The target is a type VII secretion system protein EssD-like domain-containing protein from Virgibacillus, and the sequence shown may be one domain of it: MSKNGSLKQNVKYRAGEYEYLYETDNMGRLKEFNAENLRLTERENRLPHKSNTPGKKAGDHAGHLAGDRFGGSPELDNLVSQSSSVNLSKYKKLENQWAKAIEKGKDVSVNVKVIYEGNSLRPSSFDIEYEIDGRMRFTSIKN
The binder is a 74-residue minibinder, and this starting design is the first baseline: QAPELRPYVDPETRERLGYPVVRVETSGPLSPAQQELLRRLGADGSYQPYRLPYAFPVESDEAAERVLAELRRR

Predicted complex (target, then binder):
Amino acid sequence: MSKNGSLKQNVKYRAGEYEYLYETDNMGRLKEFNAENLRLTERENRLPHKSNTPGKKAGDHAGHLAGDRFGGSPELDNLVSQSSSVNLSKYKKLENQWAKAIEKGKDVSVNVKVIYEGNSLRPSSFDIEYEIDGRMRFTSIKN
Amino acid sequence: QAPELRPYVDPETRERLGYPVVRVETSGPLSPAQQELLRRLGADGSYQPYRLPYAFPVESDEAAERVLAELRRR
């Protein structure tokens, strides 16, 4: 276990039902998630997911980078510590937008860069870039 | 008729996560006996497999070996 990070350091990997791309940093922290073609899961049930994400503060949630509705892994290779407002509102609003676009037959791509300060295992913010039918959008969410 | 179960732990995933996840590939829906077996092996009854393949974390590599052996016998 590299310095209280739960993941192998400096790796690029695929995870989840649709094998989205991820990358970890030199401290074993999730630093990037990329879905070139975001999809909705065909499962009817939510998967139970790990809750013990690195750097969790009281009241934090284990937030998915690729949501369960998009086939994201329920393991620590897709989960970060998020404030409840980010998990339940700010990030979820983006996910709702993406899901609605996919339901309408639009192409959606998403890139999320997870930003940390110093040696913290808890994200400080998320830089999110997404494209719906060729139209690019960018937003940053403070955690 | 119960489908064949192919359980395994993916070594790349195990190394990446720092803990084992048992994956179970199957040719079709589980029988009630197989469902009960997976429930018992997936800890405290909180296991809820998604469609296919089934996957659940276990507490240690030693637990994973026991789970694999059990699933391979049945």

The site on the target combines a short strand stretch, Tyr13 to Ala15, with several loops. It is rich in charge: Lys8, Arg43 and Lys50 are positive, while Glu17, Glu42, Glu44, Glu75 and Asp77 are negative. Leu7, Leu47, Pro48 and Leu76 add greasy surface. The starting binder meets it mainly through Glu15, Arg16 and Leu17 on its first helix, Tyr19 in the loop that follows, and Val21 on a strand. Arg51 and Pro57 touch it further along the chain.

Every structure and every outcome here comes from a structure prediction model; nobody has measured binding in an assay. Each design below is compared with the baseline of that moment.

Does the variant with Glu15Lys, Arg16Lys and Gln48Ala bind the target more tightly than the baseline does?
Prediction: No, far less tightly; the baseline stays. In the baseline, binder Glu15 forms a salt bridge with target Lys8, and Arg16 forms one with target Asp77. The model finds no dependable position for the mutated residues. A likely contributor is Lys15, which puts positive charge against positive Lys8, but the three mutations are not separated.

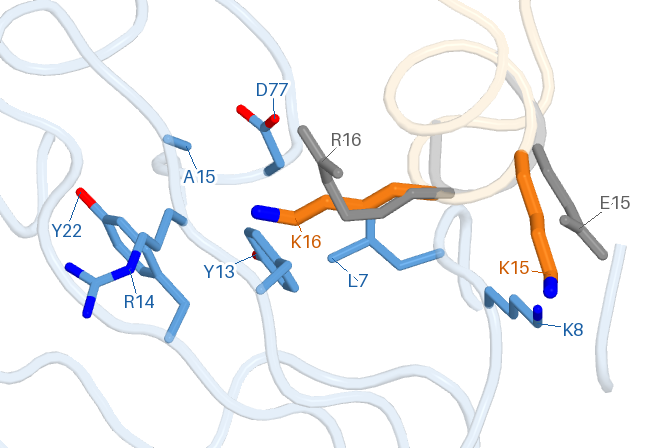
Close-up of Glu15Lys and Arg16Lys laid onto the baseline's pose, with the old side chains gray, the new ones orange and target residues, including Lys8, Tyr13 and Asp77, blue. Here and below, any dashes link polar atoms that lie close in one sampled model; the text counts only contacts that most of the models share.

In a hypothetical where the baseline acquires Glu15Asp, Gly18Ala and Ser46Met, which direction would binding move?
Prediction: Sharply downward; the baseline stays. Asp15 keeps the negative charge that suits target Lys8, yet the modelled interface is lost. Gly18 had no steady contact and Ser46 only grazed target Pro48, so the contacts don't show which mutation is to blame.

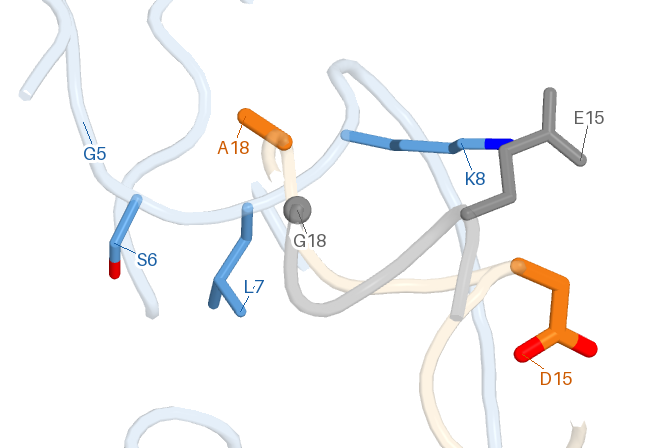
Close-up of Gly18Ala and Glu15Asp near target Ser6, Leu7 and Lys8.

Relative to the baseline, would Val21Glu be expected to raise or lower binding to the target?
Prediction: Lower it, by a large margin; the baseline stays. Val21 sits on the binder's second strand and packs against target Glu75. With Glu there, the model loses its grip on the pose. The probable reason is repulsion, since two negative side chains would now face each other.

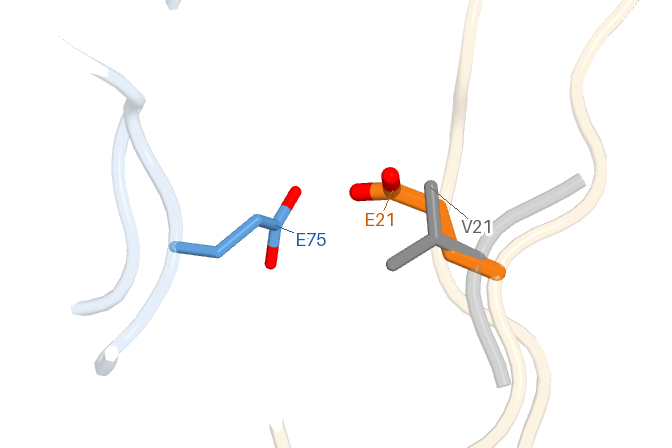
Close-up of Val21Glu laid onto the baseline's pose, beside target Glu75.

How does combining Tyr19Asp, Gln48Trp and Arg51Asn change affinity for the target?
Prediction: It probably lowers it greatly; the baseline stays. Tyr19 packs on target Lys50, Glu75 and Leu76, and hydrogen-bonds to Glu75 and to the backbone of Leu76. Arg51 hydrogen-bonds to the backbone of target Glu42. None of this survives with confidence. Asp19 lacks the aromatic ring and brings negative charge near Glu75, which may contribute, though the other mutations may matter too.

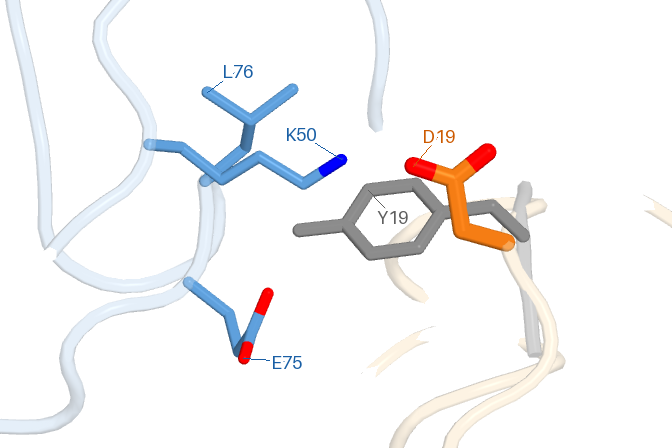
Close-up of Tyr19Asp laid onto the baseline's pose, with target Lys50, Glu75 and Leu76.

Does the variant with Arg39Ala, Gln48Gly and Leu52Pro bind the target more tightly than the baseline does?
Prediction: No, far less tightly; the baseline stays. Arg39, on the second helix, and Leu52, in a loop, had no steady target contact, and Gln48 only brushed target Leu47. Binder Tyr47 even gains packing on target Pro48. The contacts therefore don't explain the size of the drop.

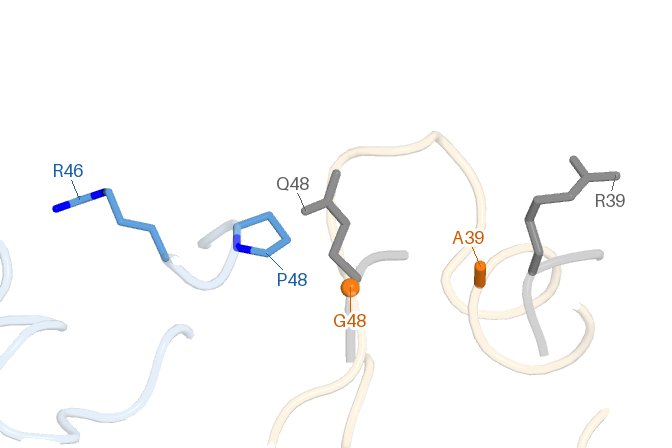
Close-up of Gln48Gly and Arg39Ala, with target Arg46 and Pro48.

In a hypothetical where the baseline acquires Val21Tyr, which direction would binding move?
Prediction: Steeply downward; the baseline stays. Val21's packing on target Glu75 is no longer placed reliably. Tyr carries no charge, so repulsion can't be the reason here. Its bulk is the likelier problem, which suggests this spot favors a side chain that is both small and uncharged.

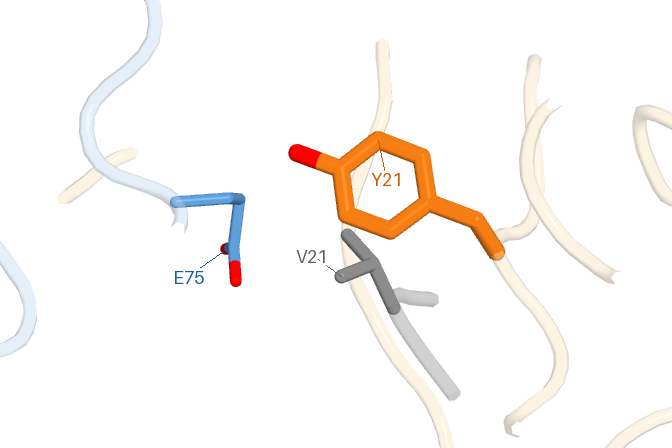
Close-up of Val21Tyr beside target Glu75.

Relative to the baseline, would Glu15Asp on its own be expected to raise or lower binding to the target?
Prediction: Raise it, plainly; this design becomes the new baseline. Asp15 keeps both the packing and the salt bridge with target Lys8, and neighboring Arg16 now also packs on target Asp77. Asp has the same charge as Glu on a shorter side chain, which may fit better here. The earlier loss with Gly18Ala and Ser46Met therefore can't be pinned on Asp15 alone.

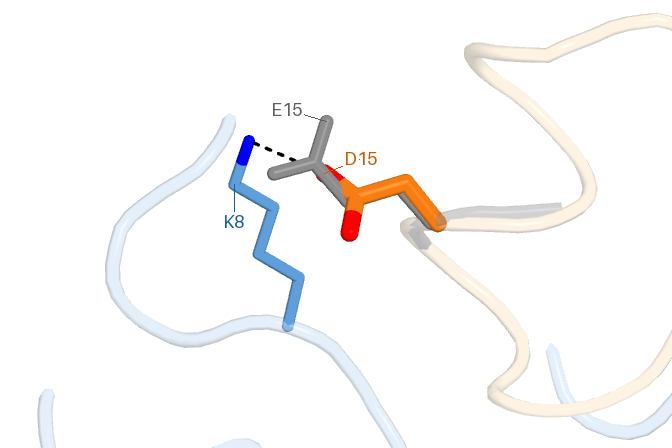
Close-up of Glu15Asp beside target Lys8.

How does combining Asp15Ser, Leu17Tyr and Leu52Tyr change affinity for the target?
Prediction: It probably lowers it greatly; the baseline stays. Asp15 holds target Lys8, Leu17 packs on target Glu75, Leu76 and Asp77, and Leu52 packs on target Glu17 and Arg43. All three positions lose their confident placement. Ser15 has no charge to pair with Lys8, a plausible part of the loss, but the shares can't be divided.

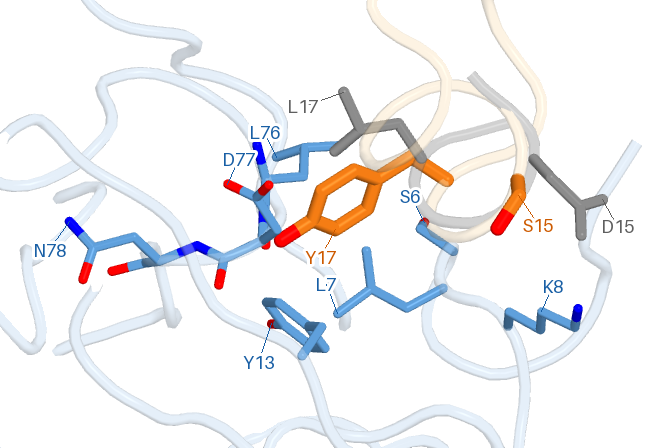
Close-up of Leu17Tyr and Asp15Ser laid onto the baseline's pose, with target Lys8, Leu76 and Asp77 among the residues drawn.

Does the Arg16Glu variant bind the target more tightly than the baseline does?
Prediction: No, far less tightly; the baseline stays. Arg16 packs on target Tyr13 and Asp77, forms a salt bridge with Asp77, and shares a backbone-to-backbone hydrogen bond with target Lys8. Reversing its charge probably turns attraction to Asp77 into repulsion, and the model no longer finds a dependable pose.

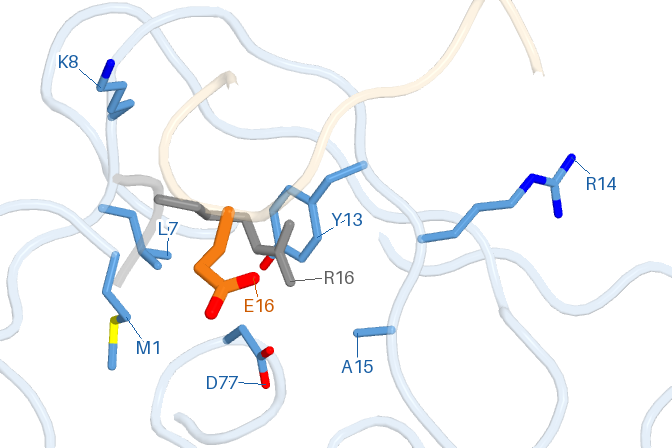
Close-up of Arg16Glu, with target Lys8, Tyr13 and Asp77 among the residues drawn.

In a hypothetical where the baseline acquires Asp15Glu, Asp44Glu and Arg51Met, which direction would binding move?
Prediction: Far downward; the baseline stays. Asp15Glu simply restores the starting residue. Asp44 only grazes target Pro48, while Arg51 forms a salt bridge with target Glu42. Met51 has no charge to offer Glu42, which may account for some of the loss, but no design isolates it.

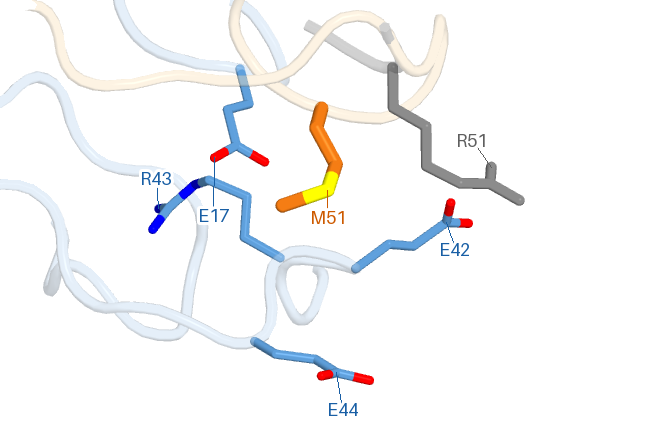
Close-up of Arg51Met laid onto the baseline's pose, with target Glu17, Glu42, Arg43 and Glu44.

Relative to the baseline, would Leu17Ile, Tyr47Arg and Gln48Arg together be expected to raise or lower binding to the target?
Prediction: Raise it, plainly; all three mutations carry forward into the new baseline. Ile17 now packs on target Leu7 and Asp77, giving up Glu75 and Leu76. Arg47 trades packing on target Leu47 for a backbone-to-backbone hydrogen bond with target Glu44, and Arg48 packs on target Arg43. Nearby, binder Asp44, Ser46 and Pro49 pack on target Leu47, Asn45 and Glu42, while Arg16 loses its packing on Asp77. The fuller loop contact may explain the gain, but the credit belongs to the set.

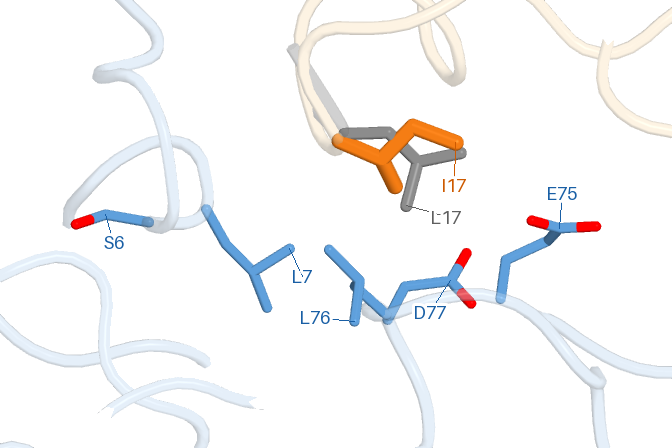
Close-up of Leu17Ile, with target Leu7, Glu75, Leu76 and Asp77 among the residues drawn.

How does combining Ile17Val, Tyr19Met and Arg47Asn change affinity for the target?
Prediction: It probably lowers it greatly; the baseline stays. The model can't place any of the three residues with confidence. Met19 is greasy but has neither the ring nor the hydroxyl of Tyr19, so losing the hydrogen bonds to target Glu75 and the Leu76 backbone is a reasonable suspect. The other two mutations remain possible contributors.

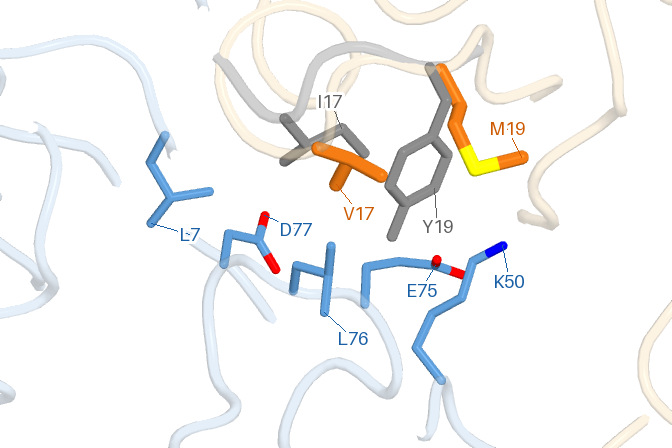
Close-up of Tyr19Met and Ile17Val laid onto the baseline's pose, with target Leu7, Lys50, Glu75, Leu76 and Asp77.

Does the variant with Arg16Leu, Tyr19Val and Arg48Tyr bind the target more tightly than the baseline does?
Prediction: No, far less tightly; the baseline stays. Leu16 has no charge for target Asp77, and Val19 can't replace the side-chain hydrogen bonds of Tyr19. Either change could plausibly hurt, as could the loss of Arg48 from target Arg43; the trio doesn't say which dominates.

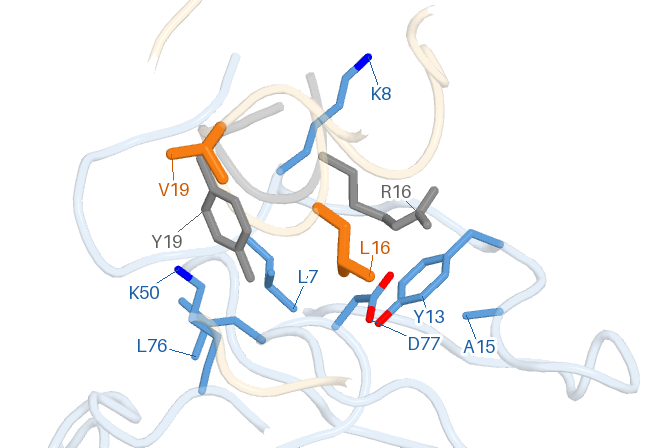
Close-up of Arg16Leu and Tyr19Val laid onto the baseline's pose, with target Lys8, Tyr13, Lys50 and Asp77 among the residues drawn.

In a hypothetical where the baseline acquires Ile17Thr, Val21Glu and Arg47Pro, which direction would binding move?
Prediction: Strongly downward; the baseline stays. Confident contacts vanish at all three positions. Val21Glu already brought a large predicted loss by itself in the starting design, so negative charge beside target Glu75 probably contributes again. What Thr17 and Pro47 add is unclear.

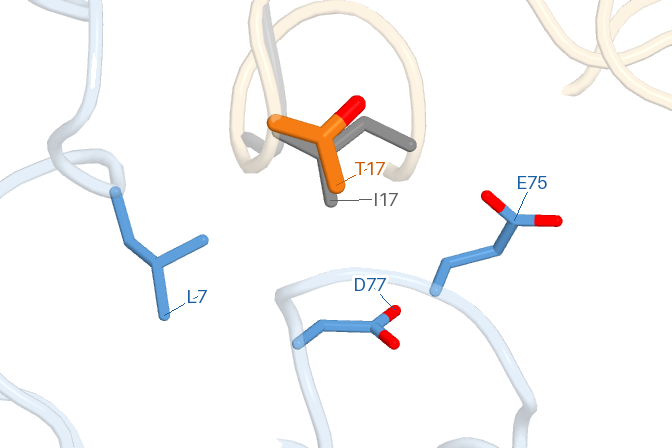
Close-up of Ile17Thr and Val21Glu laid onto the baseline's pose, with target Leu7, Glu75 and Asp77.

Relative to the baseline, would Gly45Leu be expected to raise or lower binding to the target?
Prediction: Lower it, by a large margin; the baseline stays. Position 45 lies in a binder loop and has no steady target contact before or after. Elsewhere, though, Arg48 loses target Arg43 and Pro57 loses target Glu75. A bulky side chain in place of glycine may disturb the loop, an indirect effect the contacts only hint at.

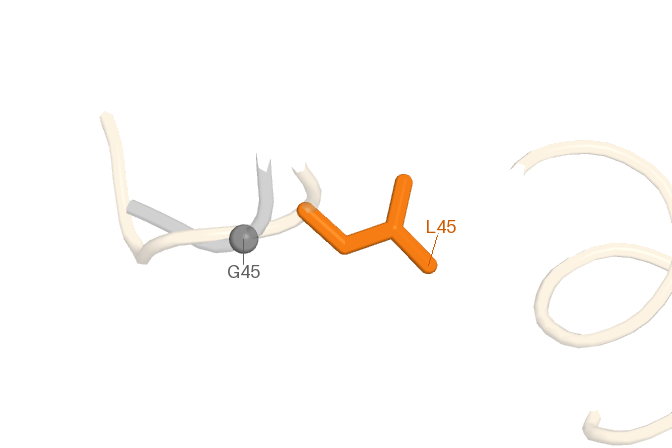
Close-up of Gly45Leu, where no target residue is close enough to be drawn.

How does combining Ile17Arg, Pro29Glu and Arg40Asp change affinity for the target?
Prediction: It probably lowers it greatly; the baseline stays. Ile17 packs on target Leu7 and Asp77, whereas Pro29 and Arg40 have no steady target contact. Arg17 might have been expected to attract Asp77, so charge at that position offers no simple explanation, and the contacts don't settle the cause.

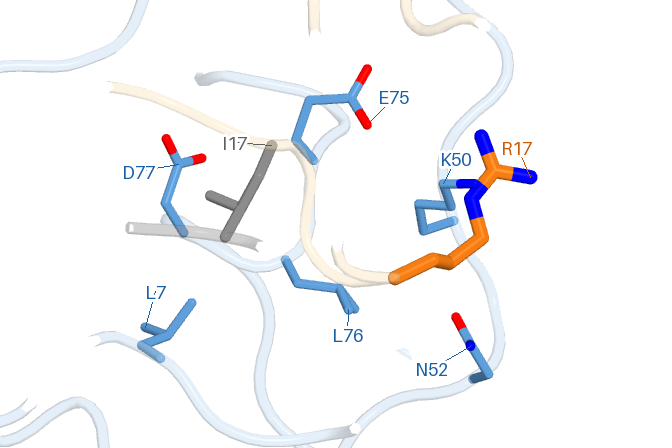
Close-up of Ile17Arg laid onto the baseline's pose, with target Leu7, Glu75 and Asp77 among the residues drawn.

Does the Tyr19Ile variant bind the target more tightly than the baseline does?
Prediction: No, far less tightly; the baseline stays. This design tests position 19 alone. Ile is greasy, but it can't make the side-chain hydrogen bonds to target Glu75 and the Leu76 backbone, nor offer an aromatic ring. Greasiness by itself therefore seems insufficient here.

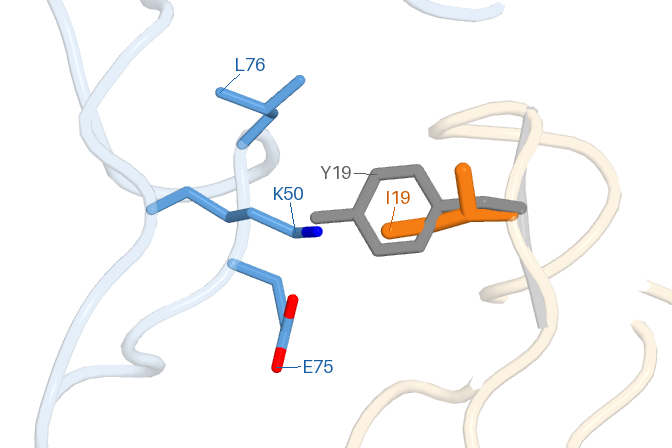
Close-up of Tyr19Ile laid onto the baseline's pose, with target Lys50, Glu75 and Leu76.

In a hypothetical where the baseline acquires Pro49Lys, which direction would binding move?
Prediction: Far downward; the baseline stays. Lys49 still packs on target Glu42 and even gains a salt bridge with it. On contacts alone this looks like an improvement, so they don't explain the result. An added salt bridge is no guarantee of better predicted binding.

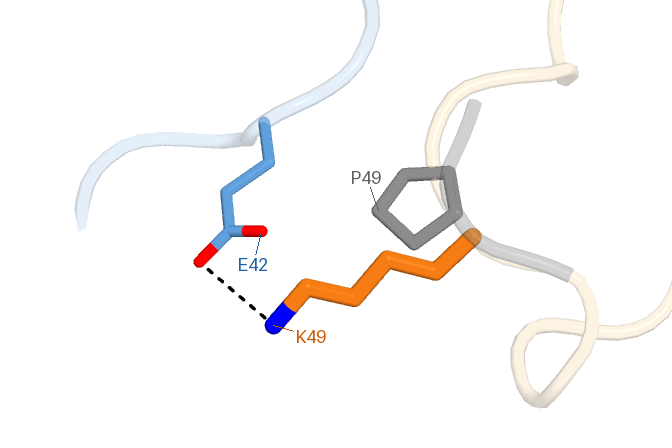
Close-up of Pro49Lys beside target Glu42.

Relative to the baseline, would Arg16Lys be expected to raise or lower binding to the target?
Prediction: Lower it, by a large margin; the baseline stays. Lys keeps the positive charge, yet the model loses the contacts with target Lys8, Tyr13 and Asp77. Charge alone evidently isn't enough; the larger, differently shaped end of Arg probably matters as well.

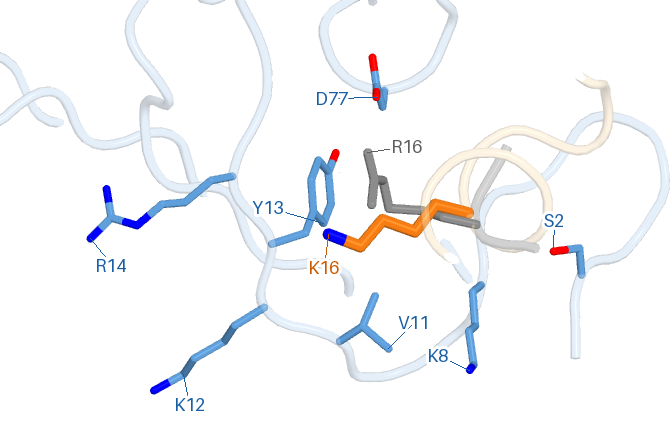
Close-up of Arg16Lys laid onto the baseline's pose, with target Lys8, Tyr13 and Asp77 among the residues drawn.

The best design overall is the last baseline, which carries Glu15Asp, Leu17Ile, Tyr47Arg and Gln48Arg and is predicted to bind far better than the start: QAPELRPYVDPETRDRIGYPVVRVETSGPLSPAQQELLRRLGADGSRRPYRLPYAFPVESDEAAERVLAELRRR

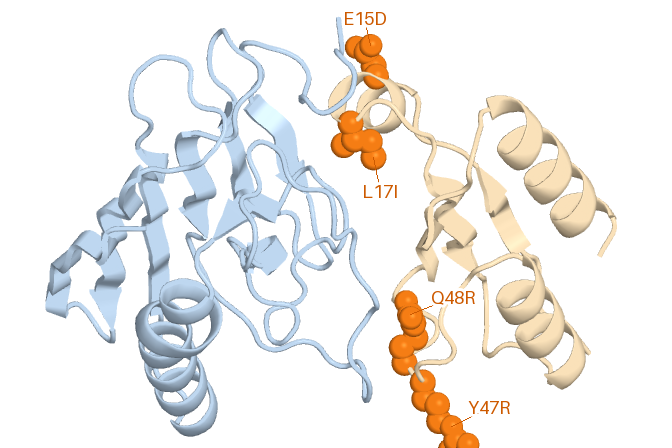
The whole final complex, with the target pale blue, the binder pale orange and the side chains that differ from the start shown as orange spheres.

What does this target want from a binder? The predictions favor a short, negative side chain at position 15 to hold target Lys8; Asp beats Glu there in a direct comparison. At position 16 they favor Arg specifically, because Lys and Glu each fail alone. Position 19 wants Tyr, whose ring and hydrogen bonds serve target Lys50, Glu75 and Leu76; Ile fails alone, and Asp, Met and Val fail in company. Position 21 wants something small and uncharged like Val, since both Glu and Tyr fail alone beside Glu75.

Other lessons are softer. Ile17, Arg47 and Arg48 help as a set, with no telling which matters most. In the binder's loop, keeping Gly45 and Pro49 is favored, even though their contacts don't fully show why. The things to avoid are negative charge facing Glu75 or Asp77, positive charge facing Lys8, and the assumption that one new salt bridge will pay for a disturbed loop.